Mutating a nanobody against a Nocardia DUF4258 domain-containing protein

Target sequence: MGRGGDGPPGTKVGPAATDADREALIHELQQAGVKFDPDKLVRIGRNADGKIIFLEQGNPRAGLQHVLSHANDFANKGIPENEIADVVMKAVTQGERVGVSGRDRPIYQIMHNGTLIRVAVTVGSNGFIVGANPVS

Starting nanobody: EVQLVESGGGLVQAGGSLRLSCAASGFTVSTRFMYWYRQAPGKEREWVAAIDRDGNTEYADSVKGRFTISRDNSKNTVYLQMNSLKPEDTAVYYCNVFIQLRDGTVKEYWGQGTQVTVSS

Computed backbone of the complex, before any changes:
Amino acid sequence: MGRGGDGPPGTKVGPAATDADREALIHELQQAGVKFDPDKLVRIGRNADGKIIFLEQGNPRAGLQHVLSHANDFANKGIPENEIADVVMKAVTQGERVGVSGRDRPIYQIMHNGTLIRVAVTVGSNGFIVGANPVS
Amino acid sequence: EVQLVESGGGLVQAGGSLRLSCAASGFTVSTRFMYWYRQAPGKEREWVAAIDRDGNTEYADSVKGRFTISRDNSKNTVYLQMNSLKPEDTAVYYCNVFIQLRDGTVKEYWGQGTQVTVSS
């Protein structure tokens, strides 16, 4: 938000950049009554609409564990496994909406390491990232 | 109605420079990612450069360090400054934008393109 990062913690669009930003977003989620485990929180950020979006470690059906079931697809797009969480958060918080996959899965486009990457991201109504996969 | 109009292409000797312009209407360039692509004869269209809503830029490896994307919001125009041009840069250059409509659909728009020919 602010030039030079002068706004209150947690108000900037994008992935949380500092511990203060992260803690402010966690506090806001808790005040909204959103259930999540802060000890399993992998990434948190604010999208362009001002909504908090977050990625937990999850399980095979939702969250980072589910996203990593697509690790080969990400690797085929030049995204190694250790970058996937950051790519997904960048896409859903700062990416350009370029289409829809299936019924209601937004497709985001981002700039990453000299390429354009498209990622479909499923986000629950409470801001939880359910899944993500690269698309063409 | 959204329109993109490229200009500034031409014939230039290797090592030379050109500046391409993409004049936009029907939307504000600073609210969107703006892209340059190019298509050489017999090749697929390829991405060249992008500028995001915050003004951050990114480039394809083949042009990094030689090309610069920028915008002038007062003129609603995006530019591609191309320096140290090589014959391999010969292509039609296009600007590109995605617009999300109120019903949630996304439309992709392209300009007509401008020819750049780099002679050795």
């Amino acid at each position: 938000m602010g030039r030079g990062g002068d706004g209150p913690p947690g108000t900037k669009v994008g992935p949380a950049a500092t511990d203060a930003d992260r803690e402010a977003l966690i506090h806001e989620l808790q005040q909204a009554g959103v259930k999540f485990d802060p000890d399993k929180l992998v990434r948190i950020g604010r999208n362009a609409d001002g909504k908090i979006i977050f990625l937990e470690q999850g399980n095979p059906r939702a969250g980072l564990q589910h996203v990593l079931s697509h690790a080969n697809d990400f690797a085929n797009k030049g995204i190694p496994e250790n970058e996937i969480a950051d790519v997904v958060m960048k896409a859903v918080t700062q990416g350009e909406r370029v289409g829809v996959s299936g019924r209601d899965r937004p497709i985001y486009q981002i700039m990453h390491n000299g390429t354009l990457i498209r990622v479909a991201v499923t986000v629950g109504s409470n801001g939880f990232i359910v899944g993500a996969n690269p698309v063409s | 109605e959204v329109q993109l109009v490229e200009s500034g292409g031409g014939l230039v000797q290797a090592g030379g420079s050109l500046r391409l312009s993409c004049a936009a209407s029907g939307f504000t360039v600073s609210t969107r990612f703006m892209y340059w692509y190019r298509q050489a004869p017999g090749k697929e269209r390829e991405w060249v450069a992008a500028i995001d809503r915050d003004g951050n830029t990114e480039y394809a490896d083949s042009v990094k360090g030689r090309f610069t994307i920028s915008r002038d919001n007062s003129k609603n125009t995006v530019y591609l400054q191309m320096n140290s041009l090589k014959p391999e840069d010969t292509a039609v250059y296009y600007c590109n934008v995605f617009i999300q409509l109120r019903d949630g659909t996304v439309k992709e728009y392209w300009g007509q393109g401008t020819q750049v020919t780099v002679s050795s």

The site is mostly strand: target E96 to V100, Q109 to M111, T115, L116 and R118, bordered by helical Q94 and loop residues G95 and G114. Numbering runs sequentially along each chain, with no antibody scheme. All structures and binding effects here are model predictions, not experimental findings. Each mutant is built on the baseline, the best design so far.

For F33K+E58I+Y59L, the prediction is that binding worsens greatly. Binder F33 in CDR1 lies against target G95 and E96. In CDR2, E58 packs against target M111 and G114 and hydrogen-bonds to the G114 backbone, which Y59 only grazes. Lysine removes a flat ring and isoleucine cannot hydrogen-bond through its side chain, but the mutant has no reliable pose to show which matters.

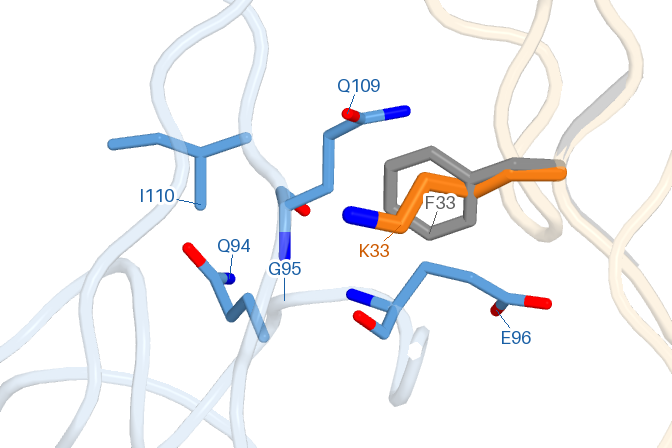
F33K overlaid on the baseline pose near target G95 and E96, with the old side chain gray, the new one orange and target residues blue. Each close-up shows one of several predicted models, with close polar atoms joined by dashes; the text follows the consensus of the predictions, so the two can differ.

If Y35T+F98L+G104S+V106A is tested, it should come out far behind the baseline. Binder Y35 hydrogen-bonds to target Q109 and touches L116. In CDR3, F98 rests on target V98, V106 covers target R97 to G99, and G104 skims target V100. The model cannot place the mutant with confidence, perhaps because the smaller side chains fall short of their partners.

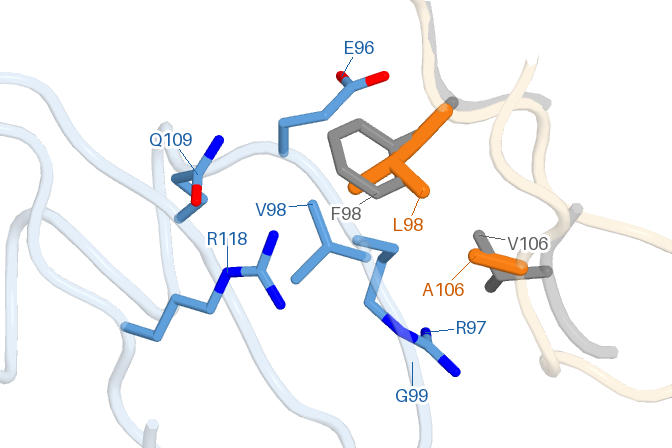
F98L and V106A overlaid on the baseline pose near target R97, V98 and G99.

Introducing T31S+E58L raises predicted affinity. Binder position 31 has no stable target contact either way. L58 gives up glutamate's hydrogen bond but keeps target M111 and G114 and adds T115 and L116, while framework W47 loses its contact with target T115. Leucine plausibly suits this largely nonpolar patch, though it is not tested alone. Both mutations enter the baseline.

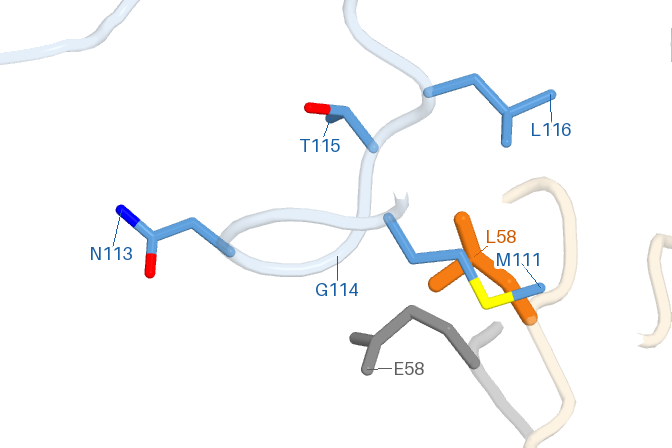
E58L beside target M111, G114, T115 and L116.

With I51H+D52G+R53Y+F98Y, computed affinity goes sharply down. In CDR2, I51 brushes target M111 and D52 packs against it, while R53 forms a salt bridge with target E96 and hydrogen-bonds to the backbone of Q94 and G95. Tyrosine cannot supply that charge, and glycine has no side chain to pack. Without a dependable pose, these losses cannot be separated from the hydroxyl added at binder position 98.

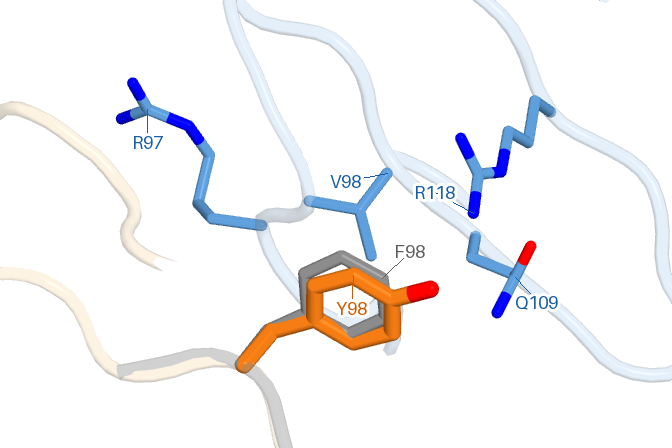
F98Y overlaid on the baseline pose near target V98, Q109 and R118.

For F33W+F98V, modelled binding becomes much weaker. Binder W33 retains phenylalanine's contacts with target G95 and E96, including a backbone hydrogen bond to E96, and adds target R3. The new valine still meets target V98 and also reaches Q109. These contacts do not explain the loss, but the nanobody sits differently, so added contacts need not mean a better fit.

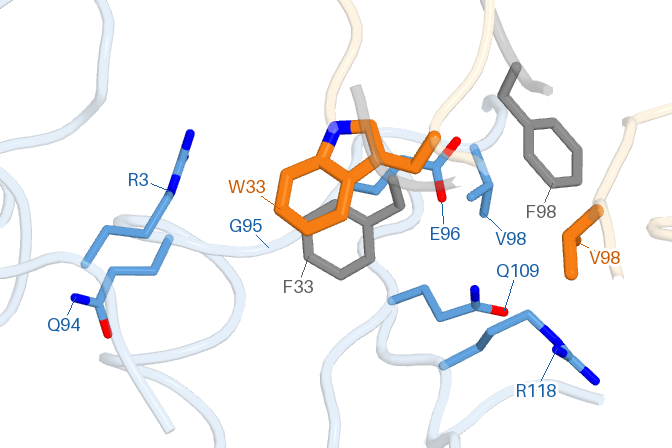
F33W and F98V with target R3, G95, E96, V98 and Q109.

I51K+N56K+L58F+Q100K should finish well behind the baseline. Binder I51 and N56 lie at the edge of target M111, and Q100 at the edge of target R97, where lysine would bring like charges together. Phenylalanine may also be too bulky for leucine's place on the M111 patch. No trustworthy pose emerges to check either idea.

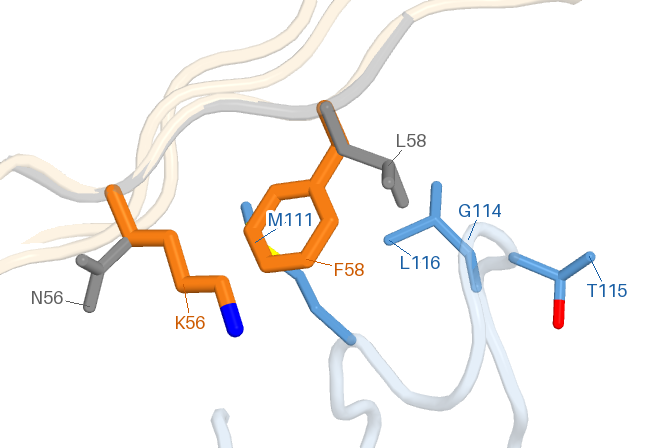
L58F and N56K overlaid on the baseline pose near target M111 and L116.

Introducing F33H+D52L+L58I greatly lowers predicted affinity and leaves the pose uncertain. Histidine puts a smaller, more polar ring in the place facing target G95 and E96. Leucine removes a charge beside target M111, and isoleucine moves the branch of binder residue 58 closer to its backbone. Shape may matter here as much as hydrophobicity.

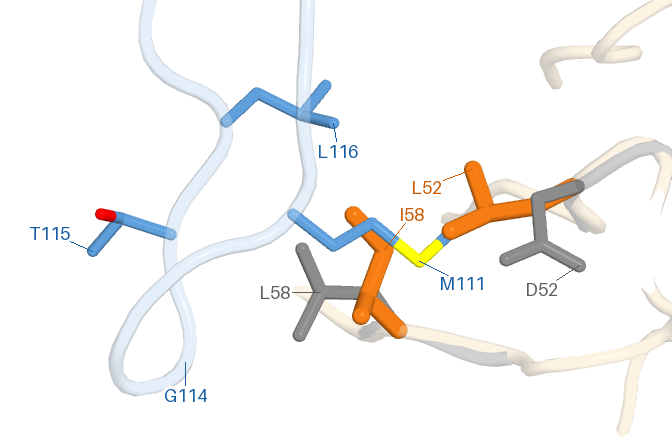
L58I and D52L overlaid on the baseline pose near target M111, G114 and L116.

With D52G+L58D+F98V, expected affinity drops steeply. Binder D52 and L58 both cover target M111; the mutant strips one side chain and makes the other short and charged. It also removes the ring over target V98. Lost packing is a reasonable guess, since no convincing complex is found.

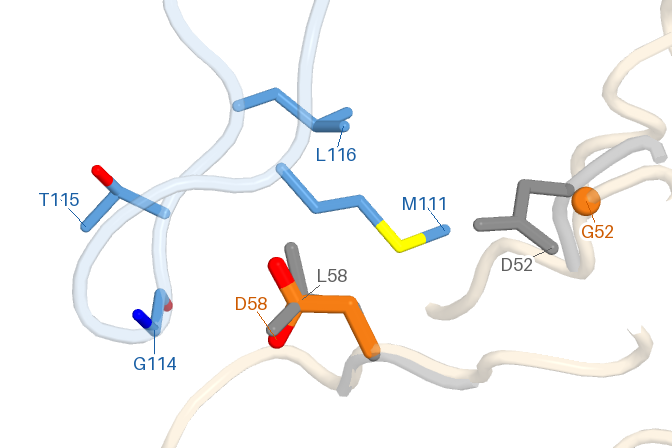
L58D and D52G overlaid on the baseline pose near target M111 and L116.

For R32K+D52L, binding is predicted to worsen greatly. Binder R32 only just reaches target E96, and lysine preserves its charge. Leucine might seem a natural partner for target M111, yet the pose is unresolved. Binder D52 could be helping to shape CDR2, as aspartates often do in turns.

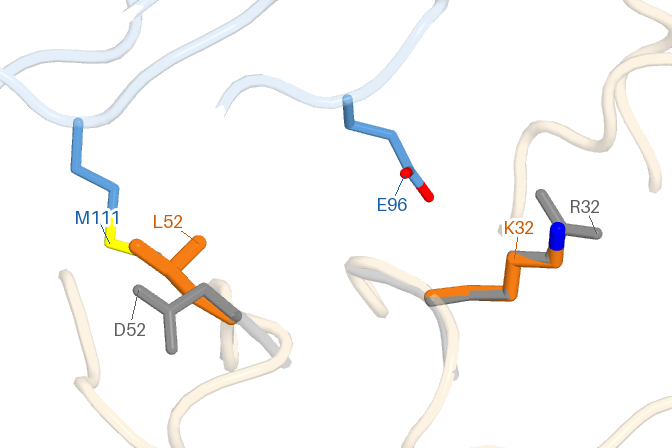
D52L and R32K overlaid on the baseline pose near target E96 and M111.

F98Y+D103S+G104N should come out ahead of the baseline. Binder Y98 keeps the ring on target V98 and adds a hydrogen bond to target R118. S103 makes a backbone hydrogen bond to target R97, where aspartate had no lasting contact. Like glycine, N104 skims target R97, and it also brushes target V100, D104 and P106. The new hydrogen bonds may account for the gain, and F98Y is evidently tolerated apart from its earlier CDR2 companions. All three mutations are carried forward.

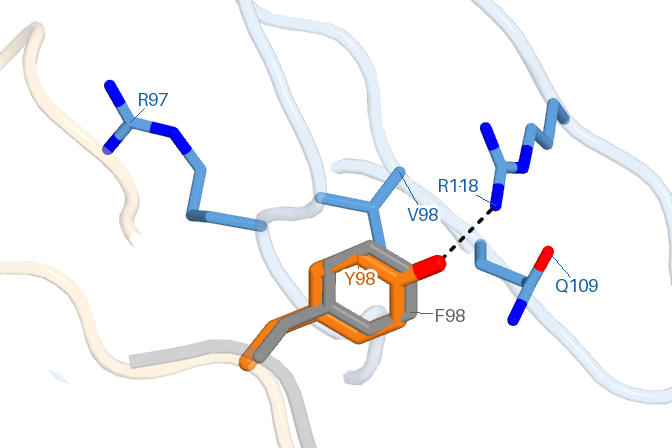
F98Y with target R97, V98, Q109 and R118.

Introducing Y35K+N56V+T57I+L58Q sharply reduces modelled affinity. Binder N56 and T57 are marginal to target M111. The larger changes replace the tyrosine linking target Q109 and L116 with a flexible cation, and put a polar amide in leucine's place. Both could weaken nonpolar packing, although the mutant cannot be placed reliably.

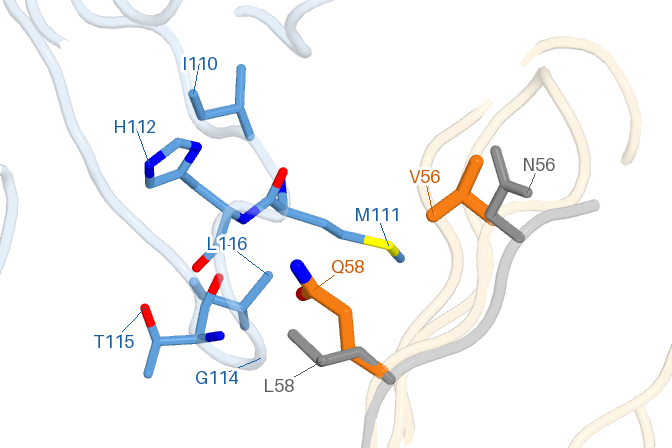
L58Q and N56V overlaid on the baseline pose near target M111, T115 and L116.

With F33I+L58D+Y98W, computed affinity falls a long way. Isoleucine removes the ring facing target G95 and E96, aspartate brings charge to the M111 patch, and tryptophan lacks the hydroxyl suited to target R118. Any of these could contribute, and there is no firm pose to distinguish them.

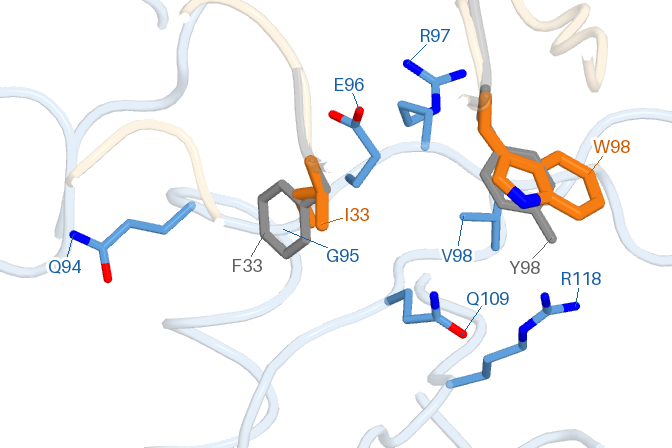
F33I and Y98W overlaid on the baseline pose near target G95, E96, V98 and R118.

For Y35N+L58W+Q100Y+N104P, predicted binding is much poorer, with no settled pose. Asparagine may be too short to replace binder Y35 at target Q109. Large rings replace L58 on target M111 and Q100 on target R97, risking crowding, while proline restricts CDR3 at a lightly contacting position.

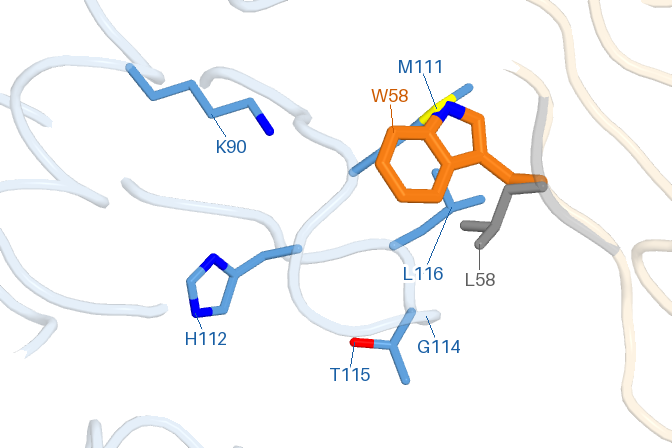
L58W overlaid on the baseline pose near target M111, G114, T115 and L116.

R32N+A50F should land far behind the baseline. Asparagine removes the positive charge near target E96. Binder A50 makes only glancing contact with target M111 and L116, but that need not mean there is room for a ring. With the pose in doubt, crowding remains an inference.

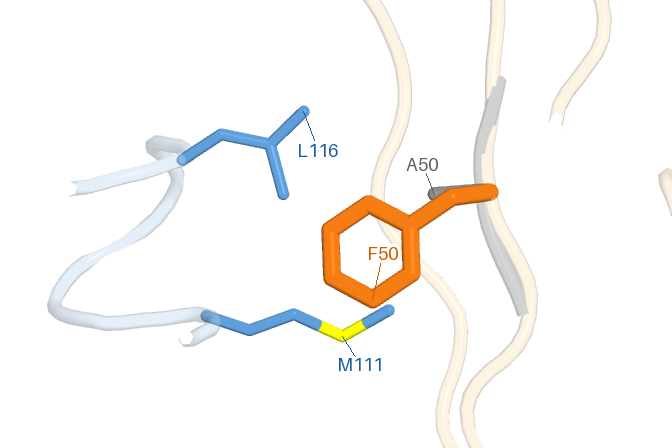
A50F overlaid on the baseline pose near target M111 and L116.

Introducing R32K+A50T+I51V+Q100V increases predicted affinity. Binder K32 forms a salt bridge with target E96, which arginine only grazed. T50 packs against target M111, suggesting that a small increase in size fits. V51 stays marginal to M111, binder V100 rests on target R97 as glutamine did, and Y35 loses its packing on target L116. No single mutation can be credited, but the tolerance of R32K here casts suspicion on D52L in their earlier pairing. All four are kept.

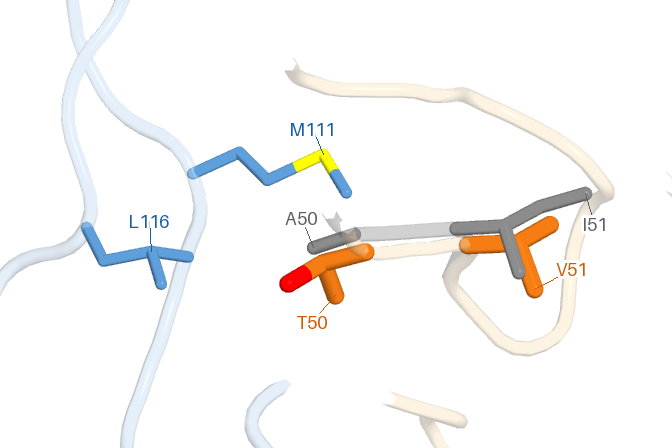
A50T and I51V beside target M111 and L116.

The best design overall combines T31S+R32K+A50T+I51V+E58L+F98Y+Q100V+D103S+G104N. It is predicted to bind far better than the starting nanobody, with a confidently modelled interface.

Final nanobody: EVQLVESGGGLVQAGGSLRLSCAASGFTVSSKFMYWYRQAPGKEREWVATVDRDGNTLYADSVKGRFTISRDNSKNTVYLQMNSLKPEDTAVYYCNVYIVLRSNTVKEYWGQGTQVTVSS

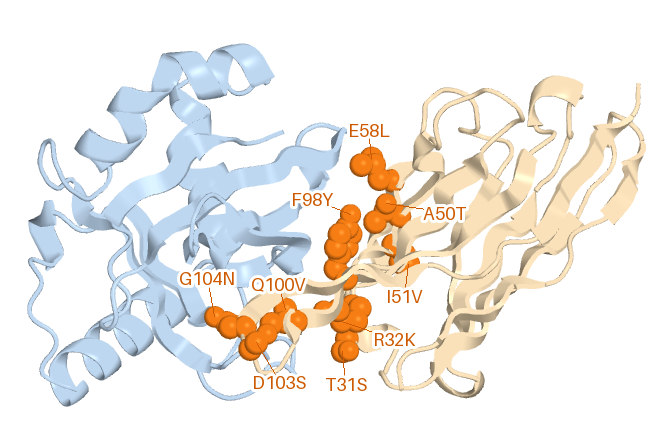
The final complex, with the target pale blue, the binder pale orange and side chains that differ from the start as orange spheres.

The predictions favor positive side chains at binder positions 32 and 53 to meet target E96, with phenylalanine at 33 against target G95 and E96. On the target patch from M111 to L116, they favor leucine at 58, a small residue such as threonine at 50, and the original D52 and W47. Tyrosines at 35 and 98 offer hydrogen bonds to target Q109 and R118, while valines at 100 and 106 pack along the strand bearing target R97.

They argue against replacing F33, Y35, D52 or R53, placing large rings at 50 or 58, putting charged or polar side chains at 58, or losing the ring at 98. Because every mutant changes several residues, these preferences are inferred from combinations.